Nanobody mutants against a Dyadobacter glyoxalase

The target is a glyoxalase from Dyadobacter, possibly a single domain of it: MSENTEILLSLRPVIETEPAINPSEKFQNETLRPILKFQNDTLIRVVRQYAFNRKTKLSQLTEADKKLYITNVLRQDIKLHSLLKGIVIGHFTEEEWLIYIAHEADVNRRISNLILQRLLSNLAEL

The starting binder is a nanobody, numbered sequentially along its chain: EVQLVESGGGLVQAGGSLRLSCVASGITLSGNMLAWYRQPPGNERDWVATIDDGGTFYADSVKGRFTVSRDNAKNTLYLQMNSLEPEDTATYYCWDFDYEIWGQGTLVTVSS

Computed backbone of the complex, before any changes:
Amino acid sequence: MSENTEILLSLRPVIETEPAINPSEKFQNETLRPILKFQNDTLIRVVRQYAFNRKTKLSQLTEADKKLYITNVLRQDIKLHSLLKGIVIGHFTEEEWLIYIAHEADVNRRISNLILQRLLSNLAEL
Amino acid sequence: EVQLVESGGGLVQAGGSLRLSCVASGITLSGNMLAWYRQPPGNERDWVATIDDGGTFYADSVKGRFTVSRDNAKNTLYLQMNSLEPEDTATYYCWDFDYEIWGQGTLVTVSS
Repeated sequence: MSENTEILLSLRPVIETEPAINPSEKFQNETLRPILKFQNDTLIRVVRQYAFNRKTKLSQLTEADKKLYITNVLRQDIKLHSLLKGIVIGHFTEEEWLIYIAHEADVNRRISNLILQRLLSNLAEL
Repeated sequence: EVQLVESGGGLVQAGGSLRLSCVASGITLSGNMLAWYRQPPGNERDWVATIDDGGTFYADSVKGRFTVSRDNAKNTLYLQMNSLEPEDTATYYCWDFDYEIWGQGTLVTVSS
């Protein structure tokens, strides 16, 4: 195990999950969810800065309007979407990277959905 | 080989209609988040429409005139463009958010 691999794995919180029913769900629960939890504040900061640069006072929106805003920008802005995914992918070990490129579209879809759900679960921090 | 190939562009008079197609090869579009973007001459690439499993989404400038759809059996993304205006003149590109690839573009010119 490389020194980089050991460091990356050491950053990840322990998360209780249901038993996985297939390899994709196993990767989601054991790799993606811990990384997303570790990077929770970074994802929030990126979205807050994105909105600030575009003159959207996100903290002043209603909860419903925040949900609509977050949902829309992740479907419109390729650069924002890719940046948020890059925060997650940047934490992959070499072994996890090999799994990722073998299942790229499925893993990307799961990352996108988990980012969205995490942001929607943290509207108070936005 | 992974490719997205747009077609269906051309010259049309204002008020007319066109349907653009984006055919995928080497990948499957089913279940993916897919989008159309357009680049007007001399301008930046702008978002037009997105389709995913949750529905369809449109830029305000095209709502009510454009419809994005897909045919999974043909592995094809469509953009139906009605009531075309000269401001719709652009090169139209399809994008797959899950594979992160662009098509080559298809030119739409709307004459007044």

All structures and binding outcomes here are computed, not measured.

The starting design serves as the reference. F97Q alters the binder's CDR3, where Phe97 packs against target Ile78 and His81 and hydrogen-bonds through its backbone to Lys85. The predicted grip on the target loosens greatly. Gln97 packs against and hydrogen-bonds to His81 but loses Ile78 and Lys85, and binder Gly31 and Thr50 lose hydrogen bonds too. A polar amide is probably a poor substitute for a ring beside hydrophobic Ile78.

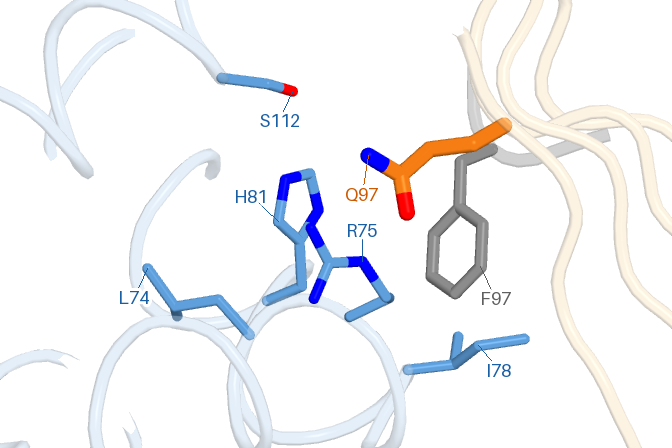
F97Q with target Ile78 and His81, showing the old side chain in gray, the new one in orange and target residues in blue. Each close-up shows one of several predicted models, with close polar atoms joined by dashes; the text goes by what most predictions agree on, which may be fewer bonds.

The next mutant pairs T50K with D98L. Thr50, in CDR2, packs against target Arg75 and hydrogen-bonds to its backbone. Asp98, in CDR3, touches target Ala105, Asn108 and Arg109, forming a salt bridge with the arginine. Predicted affinity falls far below the reference, and the complex cannot be modelled reliably. Lysine brings positive charge toward Arg75 and leucine cannot form a salt bridge, but their effects cannot be separated.

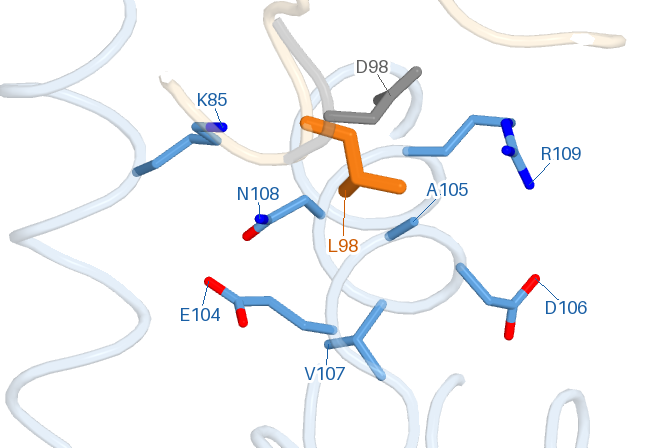
D98L with target Ala105, Asn108 and Arg109, the mutant laid onto the reference pose.

If F97I replaces the ring that rests on target Ile78 and His81, the predicted verdict is severe impairment. No trustworthy binding arrangement emerges. Isoleucine is also hydrophobic, which suggests that the site needs phenylalanine's size or flat shape as well.

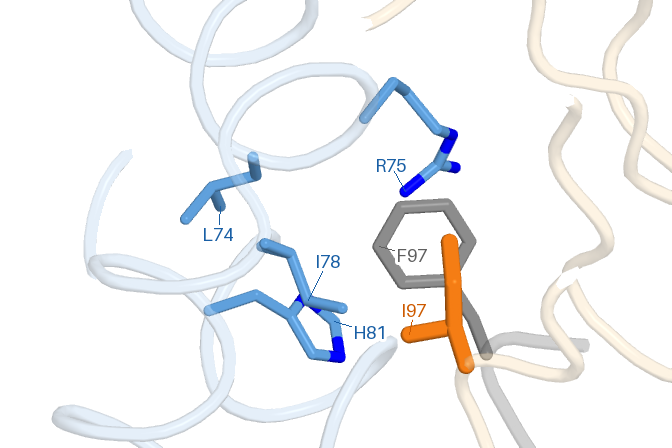
F97I with target Leu74, Arg75, Ile78 and His81.

F57I alters CDR2, where Phe57 lies against target Arg75. The modelled grip tightens. Ile57 keeps that contact and adds target Asn72, while the backbone of binder Gly55 gains a hydrogen bond to Arg75. The smaller, branched side chain may let the loop settle closer to this helix. This mutant becomes the reference.

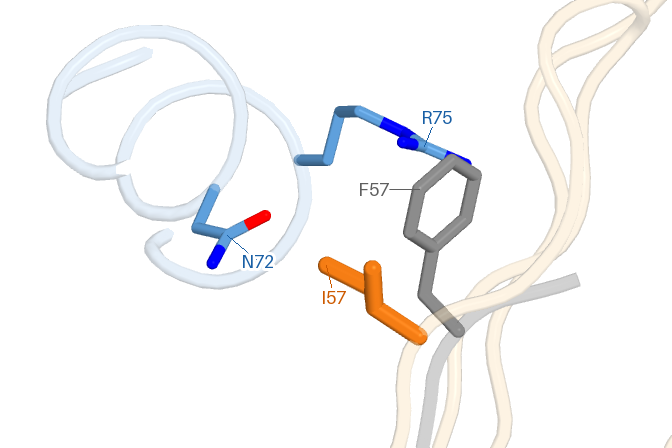
F57I with target Asn72 and Arg75.

D98Y replaces the aspartate that packs against target Ala105 and Arg109, salt-bridges to the latter and bonds through its backbone to Asn108. Predicted affinity increases. Tyr98 keeps the packing and the backbone bond. The salt bridge goes, as do hydrogen bonds from binder Gly31 and Asn32 to Arg109 and from Phe97 to Lys85. These losses do not explain a gain, though a broad ring may cover the helix better than a carboxylate. D98Y joins F57I in the reference.

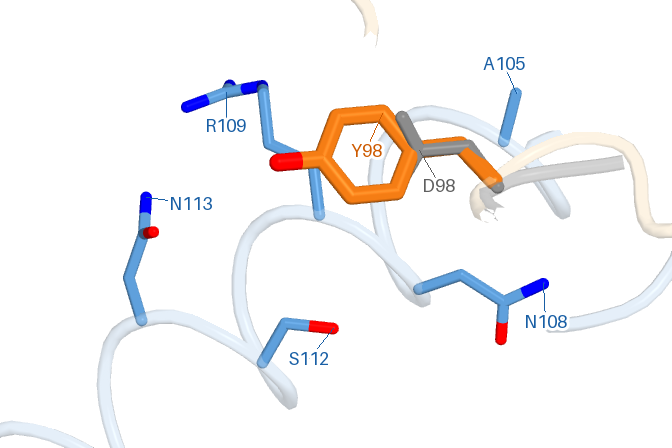
D98Y with target Ala105, Asn108 and Arg109.

If F97V is introduced, removing a ring that now touches target Arg75, Ile78 and His81, binding is expected to suffer badly. Val97 only grazes His81, and binder Gly55 loses its bond to Arg75. Valine seems too short to span the patch.

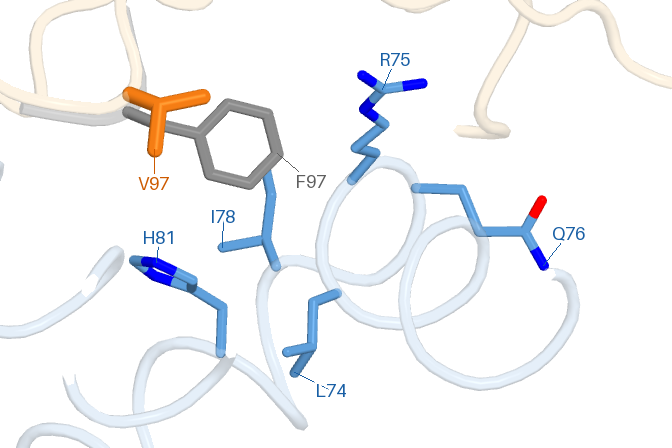
F97V with target Arg75, Ile78 and His81.

T56Q alters a CDR2 threonine that only brushes target Arg75. The predicted grip stays about as it was. Gln56 makes equally little contact, consistent with a position at the rim of the interface. The reference keeps Thr56.

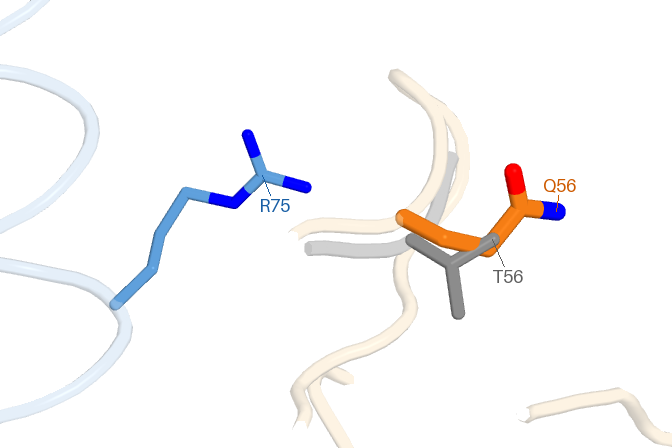
T56Q with target Arg75.

G55Q adds a side chain to the glycine whose backbone hydrogen-bonds to target Arg75. Computed affinity is roughly maintained. Gln55 also hydrogen-bonds to Arg75, and binder Asp52 gains packing against it. One hydrogen bond apparently stands in for another, and the mutation is not carried forward.

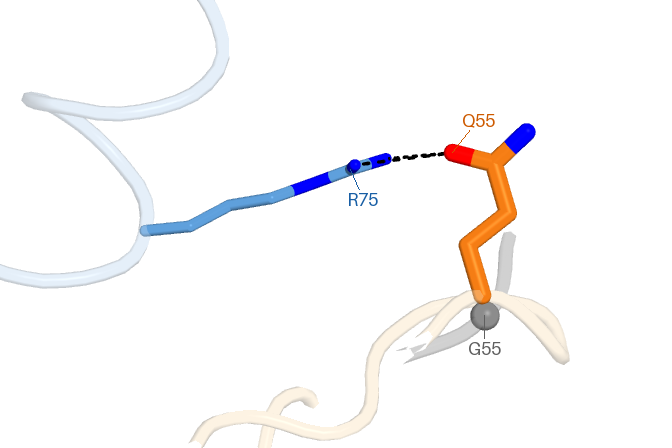
G55Q with target Arg75.

If T50M replaces the threonine that packs against target Arg75 and bonds to its backbone, the prediction is a large impairment. The binder finds no dependable placement. Both methionine and the earlier lysine are long and lack the hydroxyl, so this spot probably needs a short hydrogen-bonding residue.

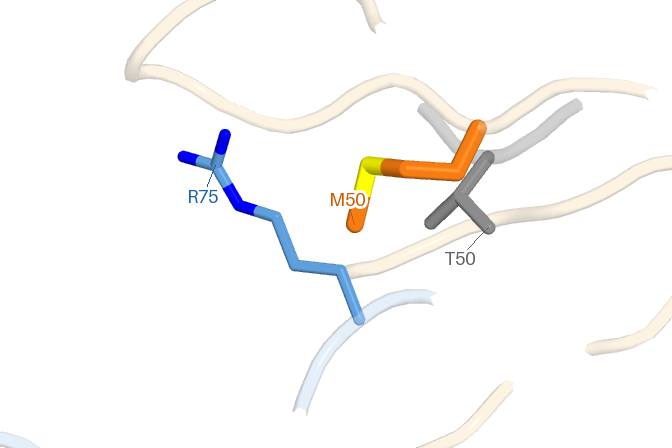
T50M with target Arg75.

I57Y and Y98E alter the binder together. Ile57 touches target Asn72 and Arg75, and Tyr98 touches Ala105, Asn108 and Arg109. The modelled grip becomes much looser. Tyr57 packs against and hydrogen-bonds to Arg75 but loses Asn72, and binder Gly55 and Phe97 lose their Arg75 contacts. Glu98 keeps tyrosine's contacts without forming a salt bridge. Returning to a ring at 57 and an acid at 98 may undo both earlier gains, though neither mutation is isolated.

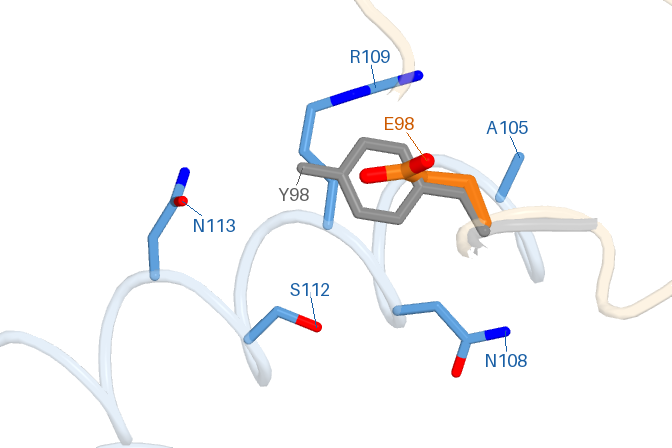
Y98E with target Ala105, Asn108 and Arg109.

D52M removes the CDR2 aspartate that forms a salt bridge with target Arg75. Predicted affinity decreases sharply. The nanobody adopts a different pose, in which Met52 has no consistent partner. The charge pair likely helps fix the binder's position.

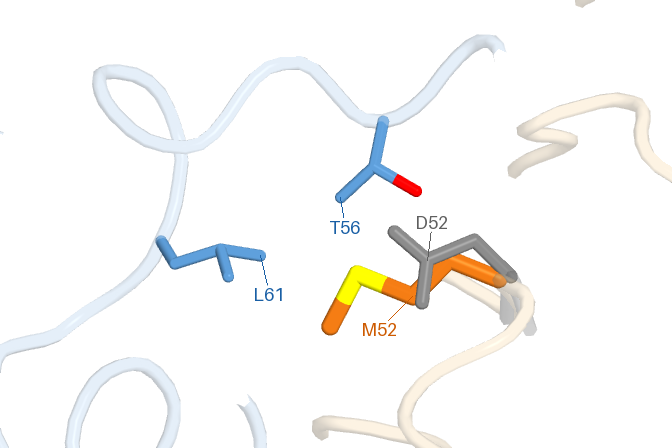
D52M with target Thr56 and Leu61, the old binder laid onto the new pose.

T56D and Y99N change binder Thr56, on the fringe of target Arg75, and CDR3 Tyr99, which packs against target Ala105. With both introduced, the predicted verdict is improvement. Asp56 only skims Arg75, and Asn99 hardly reaches Ala105. The contacts do not explain the gain, and neither mutation can be credited alone. Both enter the reference.

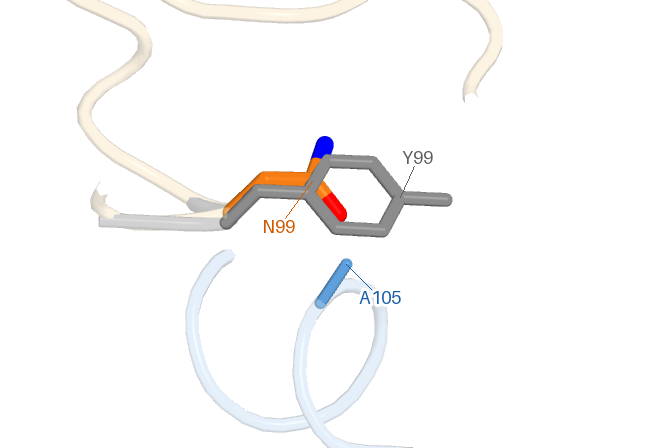
Y99N with target Ala105.

D56E and W95L alter binder Asp56, which brushes target Arg75, and CDR3 Trp95, which packs against target Ile78. The predicted grip loosens. Glu56 stays peripheral and Leu95 still touches Ile78, but their neighbours rearrange. Binder Tyr37 gains a bond to the Ile78 backbone, Phe97 reaches Asp77, and Ile57 loses Asn72. Tyr98 trades Ala105 and its Asn108 bond for a backbone bond to Lys85. Losing tryptophan's bulk may cause this shift, although D56E could contribute.

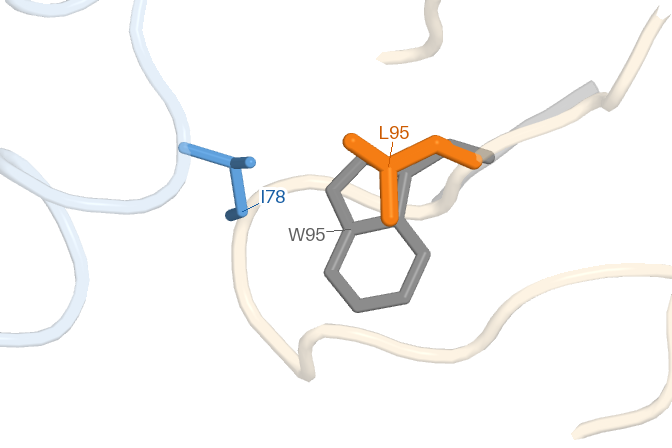
W95L with target Ile78.

F97T comes paired with N99V. Binder Phe97 now spans target Arg75, Gln76, Ile78 and His81, while Asn99 lightly touches Ala105. Computed affinity drops far below the reference. Thr97 retains only His81, and Val99 remains marginal. Given the single mutants at 97, the missing ring is the likelier cause.

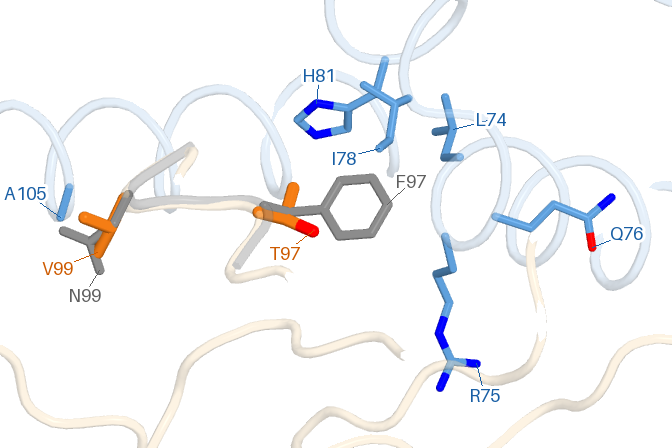
F97T and N99V with target Arg75, Gln76, Ile78, His81 and Ala105.

N99F and E100D change neighbours in CDR3. Asn99 grazes target Ala105, and Glu100 salt-bridges to target Lys85 while lying near the like-charged Glu104. If both are introduced, binding is expected to be heavily impaired, and no reliable complex results. The shorter aspartate may fail to reach Lys85. The earlier Tyr99 shows that a ring can fit at 99, but phenylalanine's role remains unresolved.

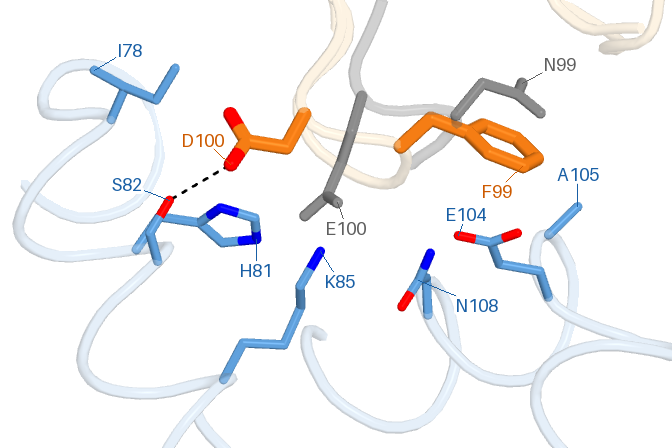
E100D and N99F with target Lys85, Glu104 and Ala105.

D52N and G55Y alter two binder residues that hold target Arg75, Asp52 by a salt bridge and Gly55 by a backbone hydrogen bond. The modelled grip weakens greatly. The pose shifts, leaving Asn52 faintly touching target Leu116 and Tyr55 brushing Leu68 and Thr71. As with D52M, losing the charge is a plausible cause, though tyrosine's bulk may also matter.

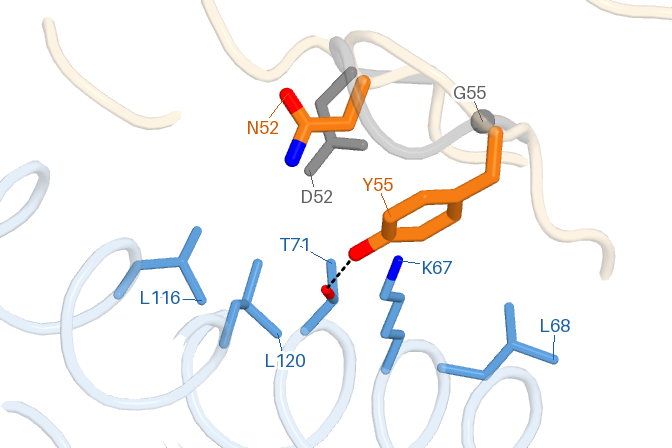
G55Y and D52N with target Leu68, Thr71 and Leu116, the old binder laid onto the new pose.

The best design carries T56D, F57I, D98Y and Y99N. It is predicted to bind far better than the start, with a confidently modelled interface. Its sequence is: EVQLVESGGGLVQAGGSLRLSCVASGITLSGNMLAWYRQPPGNERDWVATIDDGGDIYADSVKGRFTVSRDNAKNTLYLQMNSLEPEDTATYYCWDFYNEIWGQGTLVTVSS

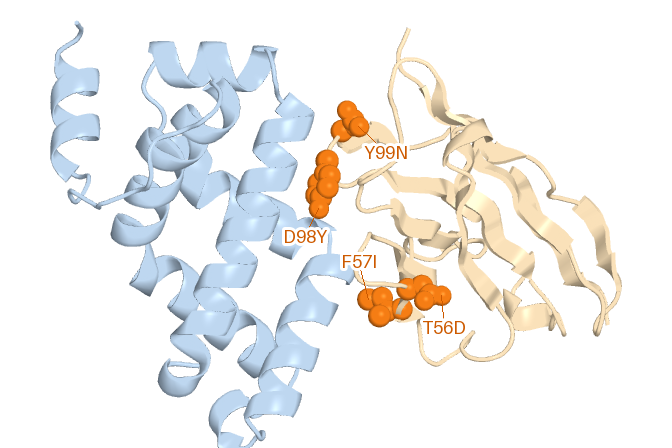
The final complex, with the target pale blue, the binder pale orange and the side chains that differ from the start as orange spheres.

Against this target, the predictions favor a binder that surrounds Arg75 and covers the patch at Ile78 and His81. Around Arg75, the binder's CDR2 does best with a short hydroxyl side chain at 50, a negative charge at 52 and a branched hydrophobic residue at 57. The patch favors phenylalanine at binder position 97 and probably tryptophan at 95, with framework Tyr37, Trp47 and Trp102 adding contacts to target Gln76 and Ile78.

On the helix bearing target Ala105 and Arg109, binder tyrosine at 98 is favored over aspartate despite the lost salt bridge. Binder Glu100 pairs with target Lys85 and appears worth keeping. Binder positions 55 and 56 tolerate glutamine, while Asp56 and Asn99 are supported only as a pair. The predictions argue most strongly against long side chains at 50, neutral ones at 52, and giving up the ring at 97.